# Fitting an antibody to 8-oxo-dGTP diphosphatase

How does an antibody grip a surface where exposed loop backbone, aromatic rings and charges of both signs lie side by side? Backbone needs well-aimed hydrogen bonds, rings need close packing, and a charge that attracts one neighbour may repel the next. This site on a bacterial 8-oxo-dGTP diphosphatase poses all these problems at once.

The target sequence: MKHRAQAIVAVHLILRRDDDVLLGLRVNTGWSDGCWHLPAGHLEAGESPLKALVRESAEELGLTVDPAHAELVHLLHYHEAPPRLNLFFQVRQWSGSPVNAEPNKCADLHWFSLRKLPTPLVGYAGAALARLREGTPYSEWAEAGSAAR

The starting antibody Fv: VH: QVQLVESGGGVVRPGRSLRLSCAASGFTFSDSLMNWVRQAPGKGLEWVAYINPDPSVKYYRDSVKGRFTISRDDSKNTLYLQMNSLRTEDTAVYYCARLGRPTPGIPPIDRGLDVWGLGTTVTVSS VL: DIVMTQSPLSLSVTPGEPASISCRSSQSLLNDEEYNSLDWYLQKPGHSPQLLIYLASYRASGVPDRFSGSGSGTEYTLKISRVEAEDVGVYYCMQRLTTPYTFGQGTKLEIK

This is the structural model for those sequences.
Amino acid sequence: MKHRAQAIVAVHLILRRDDDVLLGLRVNTGWSDGCWHLPAGHLEAGESPLKALVRESAEELGLTVDPAHAELVHLLHYHEAPPRLNLFFQVRQWSGSPVNAEPNKCADLHWFSLRKLPTPLVGYAGAALARLREGTPYSEWAEAGSAAR
Amino acid sequence: QVQLVESGGGVVRPGRSLRLSCAASGFTFSDSLMNWVRQAPGKGLEWVAYINPDPSVKYYRDSVKGRFTISRDDSKNTLYLQMNSLRTEDTAVYYCARLGRPTPGIPPIDRGLDVWGLGTTVTVSS
Amino acid sequence: DIVMTQSPLSLSVTPGEPASISCRSSQSLLNDEEYNSLDWYLQKPGHSPQLLIYLASYRASGVPDRFSGSGSGTEYTLKISRVEAEDVGVYYCMQRLTTPYTFGQGTKLEIK
Repeated sequence: MKHRAQAIVAVHLILRRDDDVLLGLRVNTGWSDGCWHLPAGHLEAGESPLKALVRESAEELGLTVDPAHAELVHLLHYHEAPPRLNLFFQVRQWSGSPVNAEPNKCADLHWFSLRKLPTPLVGYAGAALARLREGTPYSEWAEAGSAAR
Repeated sequence: QVQLVESGGGVVRPGRSLRLSCAASGFTFSDSLMNWVRQAPGKGLEWVAYINPDPSVKYYRDSVKGRFTISRDDSKNTLYLQMNSLRTEDTAVYYCARLGRPTPGIPPIDRGLDVWGLGTTVTVSS
Repeated sequence: DIVMTQSPLSLSVTPGEPASISCRSSQSLLNDEEYNSLDWYLQKPGHSPQLLIYLASYRASGVPDRFSGSGSGTEYTLKISRVEAEDVGVYYCMQRLTTPYTFGQGTKLEIK
């Protein structure tokens, strides 16, 4: 019997308005609280990445995103046990106006220029956004104090 | 080296005010979520408040809400706790503590309260 | 508020023997990122608290590997594989899933 590698898969929304990206400030989540982050979520059972992106966009921001307007722009392999595969979808068209639909876990939603991202920012999200600006489709990320490849 | 140093404790009567300061060095203070934790004599640890890097985002334990104000001055690398309407129940050693910020790498970005000061003593008695 | 309950509240251990401290939370501490938002601290006599374990199982920098953490959901354990004299003090668990952050009552560890 062959053992297959397994990973946790998450989708991230890079919502774009000209040179800006929408970020949320994490509070009361138990992870990276006080940091800015992309809207994101994990795949549910039986869910494709595009279905997860559409669902998370509606749940977190109250938006309707047509999957045809979601472009996969980066995949970040996160060196962890189990590893994480983080998919980043860029979206430039949507229906509705972003609202903070999870105010107890998000203190603020704000548009930031990709040239002047806020601090503190969740580190791998910052790395992915930098790769987007470079046009690099793939990267790997490792925990601090470890060699990253 | 990373260091936190509290000051401003003292002995006061109930109803009075004190302002605690916490001087930070050796790390990027403006990126750090900062906490106050207290310990009454012979008792356990009790979280009091924290302030985000965005200083407009603050949270308090219920028993100090409306009486205590946490604040920060990033230009001076200093955390503050303004304590008004002090009660005997507020008697404690007060520690400032940093929520740990890792070097580049995601988990864990918040490594618990990884740096603590030595504490400053507040005694509220009549 | 999330209530944190430690047991035992006091522990006497012969040097070189193992020790185990339990922490139970009134609700799950598993966050949406699938980490358990539970830390362990040691306060040695006359000192400030120091971080031992974060996110249930990650050892803080400089902490000896005889310390380990485990558990998930509502039940967590700190183990010391071989207790040494320098391990004396009071051990606290703390949840940071949501404010207010809350500590357990503490477990005092002494050497027999």

The structures and binding effects described here may be plausible, but all are computed and none is measured. Numbering runs sequentially along each chain. Antibody residues are marked heavy or light, and all others belong to the target.

## Heavy I106→H

Heavy I106, in CDR-H3, only grazes target Y78, G123 and W141. What does a more polar histidine do here?

Predicted binding stays about the same, and the starting design remains the running best. The histidine rests against target G145 and several contacts shift elsewhere, apparently with little net value.

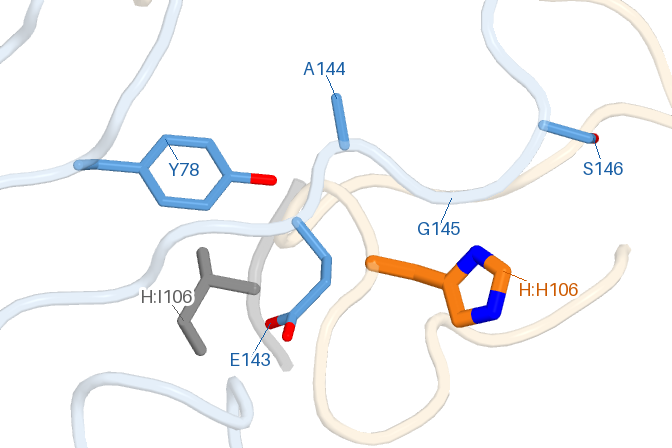
Heavy I106→H near target Y78, E143 and G145, with the old side chain gray, the new one orange and target residues blue. These views use one predicted model apiece and draw its polar contacts as dashes; the text counts only contacts that most of the models share.

## Heavy G105→V

Next door, heavy G105 brushes target W141, A142 and A144. How does the loop respond to a branched side chain?

This candidate is a far poorer predicted binder, with no reliable placement on the target. Glycine can adopt backbone angles that valine disfavors, so the loop may need that freedom, or may simply lack room.

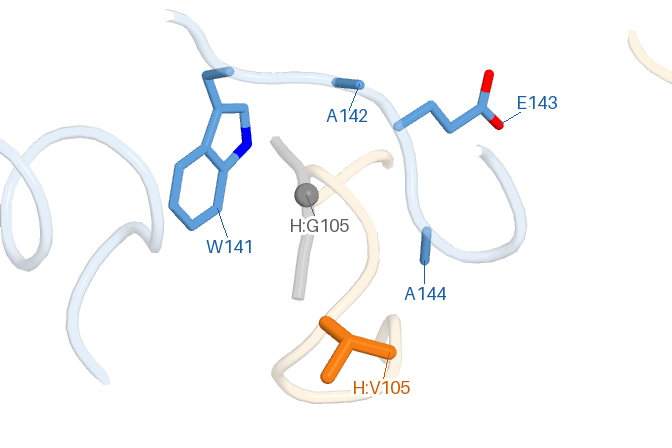
Heavy G105→V beside target W141, A142, E143 and A144.

## Heavy T103→Y / heavy D110→W

Heavy T103 has no lasting target contact, while heavy D110 lies against target W31 and S32 and hydrogen-bonds to the S32 backbone. What happens when both become aromatic?

The modelled interaction gets much weaker, and the pose becomes uncertain. Replacing a small backbone-binding acid with tryptophan is a plausible cause, but the tyrosine could also be responsible.

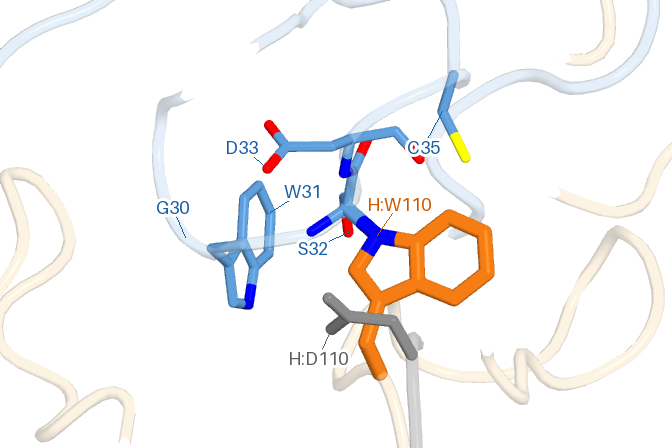
Heavy D110→W beside target G30 through D33 and C35.

## Light L97→H

Light L97, in CDR-L3, makes a backbone-to-backbone hydrogen bond with target G30. Does the side chain matter when the main chain makes the contact?

The mutation is predicted to impair binding. Histidine only skims target N28, T29 and G30, and the hydrogen bond is gone, although light E34 now meets target I8. The leucine probably helps hold its own backbone in position.

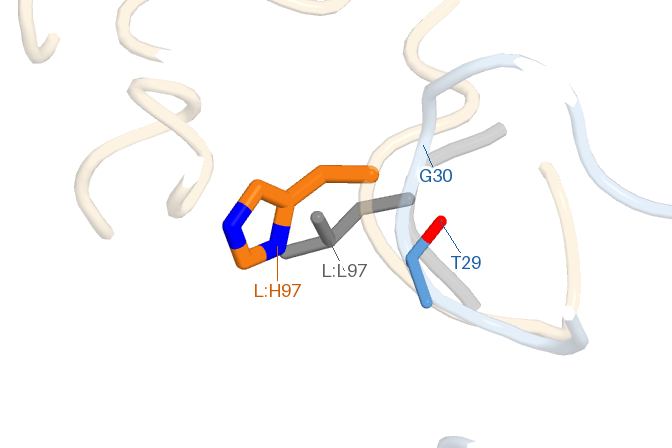
Light L97→H next to target T29 and G30.

## Light S37→G / light R96→N / light T99→A

Light S37 sits against target G30 and hydrogen-bonds to its backbone, light R96 lightly touches G30 and D33, and light T99 bonds to N28 through backbone and side chain. What follows from shortening all three?

The result is a much poorer predicted binder with no dependable pose. Losing the serine and threonine hydroxyls may loosen the hold on this target loop, though the three effects cannot be separated.

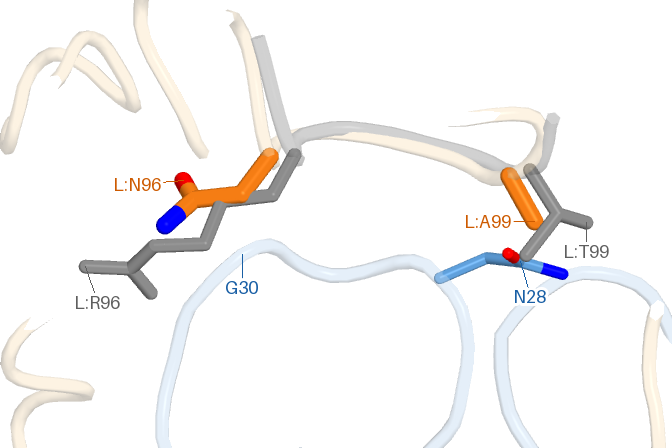
Light T99→A / light R96→N with target N28 and G30.

## Light L55→V

Light L55, in CDR-L2, makes only glancing contact with target G30. What difference does a valine, one carbon smaller, make?

The modelled interaction gets weaker, and no trustworthy pose emerges. So faint a contact does not explain this, but leucine may support the neighbouring antibody loops.

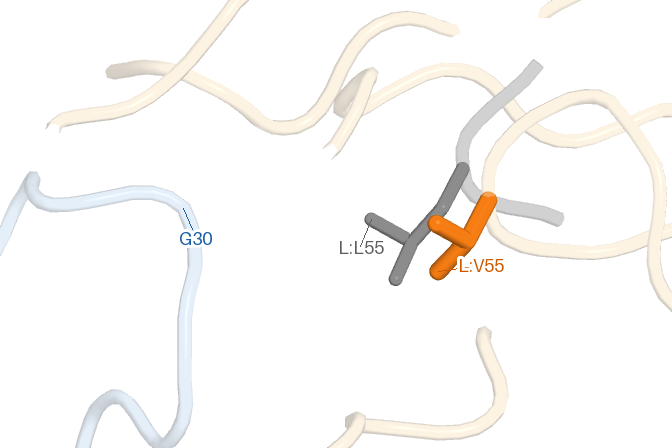
Light L55→V near target G30.

## Heavy P108→D

Heavy P108, in CDR-H3, rests against target E143. What comes of putting an aspartate in its place?

This candidate is a better predicted binder and becomes the running best. The aspartate nestles against target Y78, V122 and W141, its backbone hydrogen-bonds to W31 and Y78, and its side chain bonds to the backbone of G123 and Y124. Unlike proline, it offers a backbone NH and a carboxylate, which probably suit these polar groups.

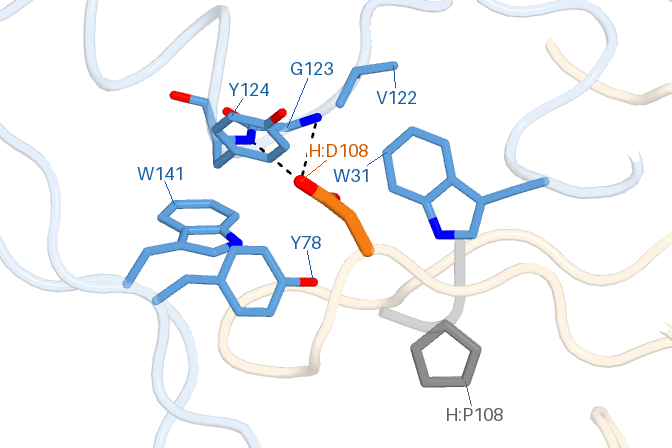
Heavy P108→D among target W31, Y78, V122, G123, Y124 and W141.

## Heavy N52→T / light Y35→R

Heavy N52, in CDR-H2, skims target L25, R26, V27 and G34. Light Y35, in CDR-L1, lies against target W31, E80 and R84 and hydrogen-bonds to E80. How do threonine and arginine compare?

Together they are predicted to improve binding, and both join the running best. The threonine settles against target G34. The arginine keeps the W31 and R84 contacts and forms a salt bridge with E80, despite the like charge on R84. Either the closer packing or the salt bridge could account for the gain.

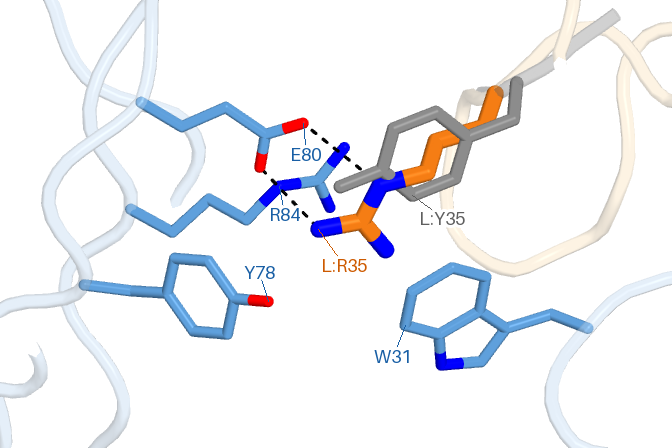
Light Y35→R among target W31, Y78, E80 and R84.

## Heavy L33→R / heavy Y59→F / light T98→R

Heavy L33 contacts target D33, heavy Y59 leans on target V27, and light T98 just reaches target N28. What do two more positive charges and one less hydroxyl bring?

The modelled interaction becomes far weaker, leaving no credible pose to inspect. An arginine near an aspartate still needs space and suitable geometry, so crowding is one possibility, but no single mutation can be blamed.

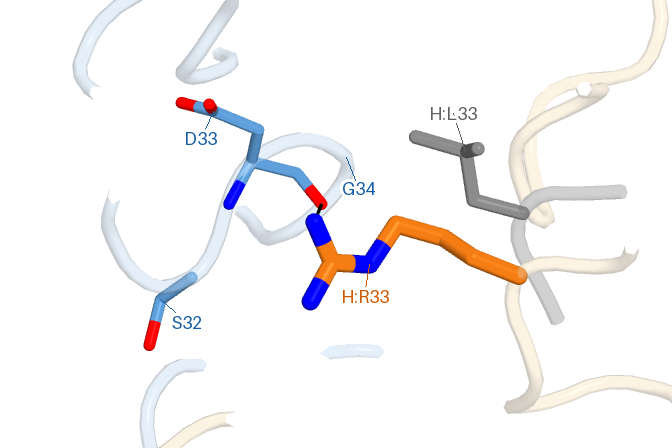
Heavy L33→R beside target S32, D33 and G34.

## Heavy R101→G

Heavy R101, in CDR-H3, makes marginal contact with target C35, P120 and L121. What if its whole side chain goes?

Predicted binding is essentially unchanged, so the running best keeps its arginine. Glycine has no persistent target contact, and changes elsewhere may offset each other: heavy D31 gains a hydrogen bond to target T119, while heavy D108 loses its bond to Y124.

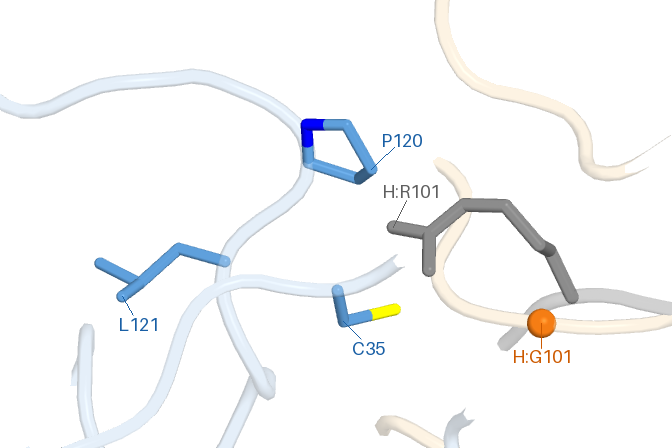
Heavy R101→G near target C35, P120 and L121.

## Light R35→Y / light R96→Y

Light R35 pairs with target E80 and lies against W31 and R84, while light R96 grazes G30 and D33. Where does tyrosine at both positions leave the design?

It is about level in predicted binding, and neither mutation is kept. Light Y35 recovers its earlier packing and its hydrogen bond to E80, and light Y96 stays peripheral. This suggests that the salt bridge is dispensable, although the second mutation could mask a loss.

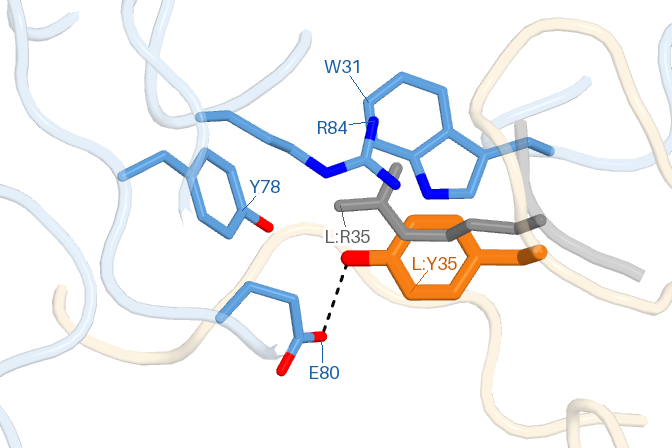
Light R35→Y with target W31, Y78, E80 and R84.

## Heavy D54→E / heavy R101→G / light Y58→R

Heavy D54 rests on target L25, heavy R101 brushes C35, P120 and L121, and light Y58, in CDR-L2, hydrogen-bonds to E80. How do a longer acid, a glycine and an arginine fare together?

The modelled interaction gets stronger, and this candidate becomes the running best. Light R58 forms a salt bridge with target E80. Heavy E54 only skims L25 and W36, while heavy P55 now meets L25 and heavy D31 bonds to T119. Since the glycine alone makes little difference, the salt bridge is an attractive explanation, but its effect is not isolated.

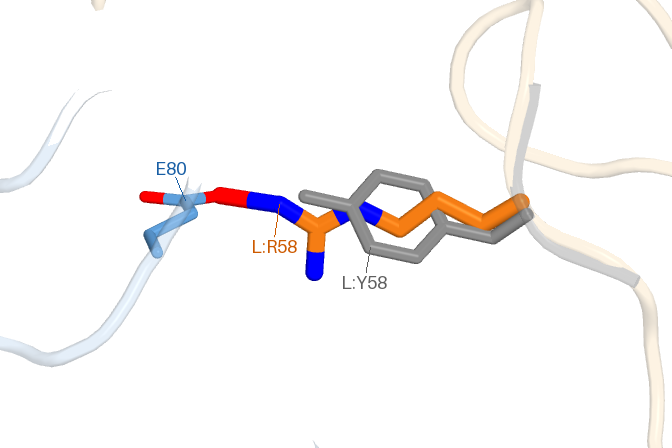
Light Y58→R beside target E80.

## Heavy I106→T

In the running best, heavy I106 is just within reach of target A144. Does a smaller, polar side chain change anything?

The modelled interaction holds steady, and isoleucine stays. Threonine finds no regular partner on the target, though packing shifts elsewhere in CDR-H3. With histidine also tolerated earlier, this side chain seems to matter little.

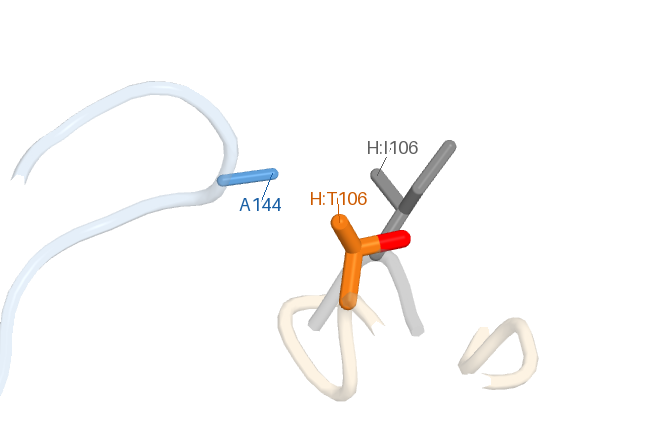
Heavy I106→T near target A144.

## Heavy P104→G

Heavy P104 makes no sustained contact with the target. What is the effect of swapping this rigid residue for the most flexible one?

The swap gives a poorer predicted binder and is dropped. Glycine makes no lasting contact either; elsewhere, heavy P55 leaves target L25 and heavy T52 regains G34. These shifts explain little, and proline may instead serve to hold CDR-H3 in shape.

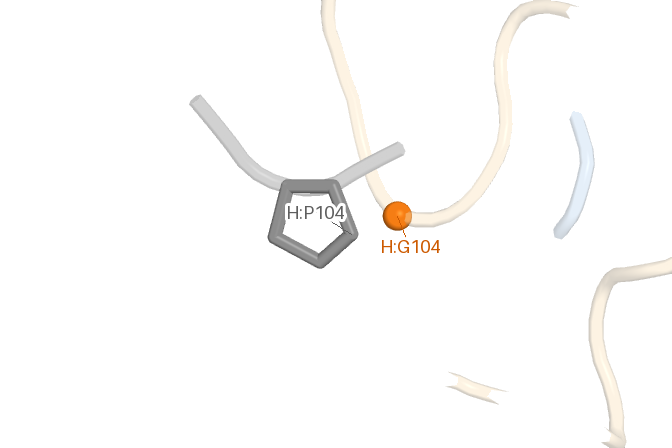
Heavy P104→G, with no target residue close enough to be drawn.

## Heavy P102→V / light R58→K

Heavy P102 lies against target C35, and light R58 pairs with target E80. How do valine and lysine perform in these roles?

Predicted binding hardly moves, and the running best stands. Valine loses the C35 contact, while lysine forms salt bridges with target E80 and E143. Either positive residue may serve at light 58, or a gain there may balance a loss at heavy 102.

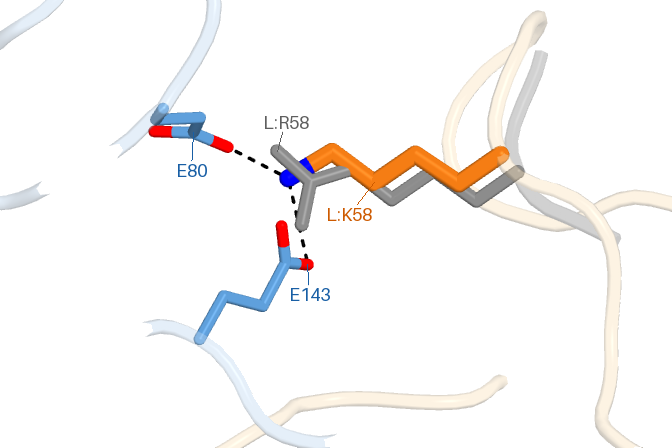
Light R58→K with target E80 and E143.

## Light R35→K

Light R35 leans on target W31 and pairs with E80, close to the positive R84. Does the shape of its charged group matter?

This candidate is a comparable predicted binder, and arginine is retained. Lysine keeps the E80 salt bridge but gives up the W31 packing, while light E33 gains a salt bridge with R84 that may compensate.

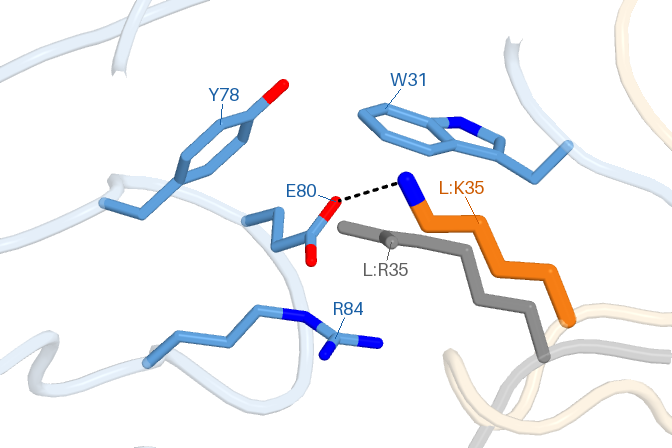
Light R35→K among target W31, Y78, E80 and R84.

## Light T99→I

Light T99 sits against target N28, hydrogen-bonding through both its backbone and its hydroxyl. What happens with isoleucine, which is similarly branched but nonpolar?

There is no clear change in predicted binding, and the mutation is not carried forward. The backbone bond and packing with N28 survive. Heavy Y50 gains a bond to the N28 backbone, while light L97 loses its bond to G30. The hydroxyl therefore seems replaceable when the position stays filled.

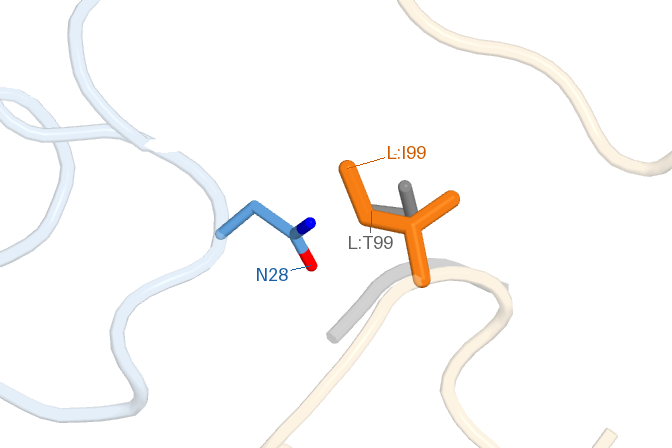
Light T99→I next to target N28.

## The final design

The overall best carries heavy N52→T / D54→E / R101→G / P108→D and light Y35→R / Y58→R. It is a far better predicted binder than the starting design, and its interface is modelled with confidence.

Its sequence: VH: QVQLVESGGGVVRPGRSLRLSCAASGFTFSDSLMNWVRQAPGKGLEWVAYITPEPSVKYYRDSVKGRFTISRDDSKNTLYLQMNSLRTEDTAVYYCARLGGPTPGIPDIDRGLDVWGLGTTVTVSS VL: DIVMTQSPLSLSVTPGEPASISCRSSQSLLNDEERNSLDWYLQKPGHSPQLLIYLASRRASGVPDRFSGSGSGTEYTLKISRVEAEDVGVYYCMQRLTTPYTFGQGTKLEIK

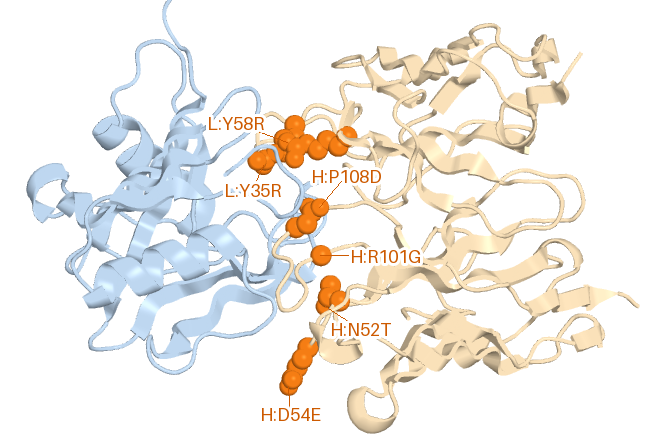
The whole final complex, with the target pale blue, the antibody pale orange and the side chains that differ from the start as orange spheres.

## What does this target want from a binder?

The predictions favor a close fit to the target stretch from N28 to D33. Small polar residues at light 31 and 37 bond to the G30 backbone, light 99 meets N28 as either threonine or isoleucine, and leucine is preferred to histidine at light 97. Heavy L33 and D110 lie against target D33 and W31, respectively.

They also favor complementary charges. Acidic light D32 and E33 pair with target K105 and R26, although neither is tested by mutation. Facing target E80, arginine or lysine appears suitable at light 58, while light 35 seems to accept arginine, lysine or tyrosine.

In CDR-H3, aspartate in place of proline at heavy 108 is the only predicted gain traced to a single mutation. Its mechanism is less certain, because in the final model its earlier hydrogen bonds are absent and it sits near the like-charged target E143. The loop also does better with heavy P104 and G105 intact, probably for reasons of shape, whereas heavy 101 and 106 tolerate the changes tried.

The predictions argue against the combinations that put bulky residues at heavy 33 or 110, against trimming light 37, 96 and 99 together, and against shortening light L55. A residue that scarcely meets the target may still be positioning those that do.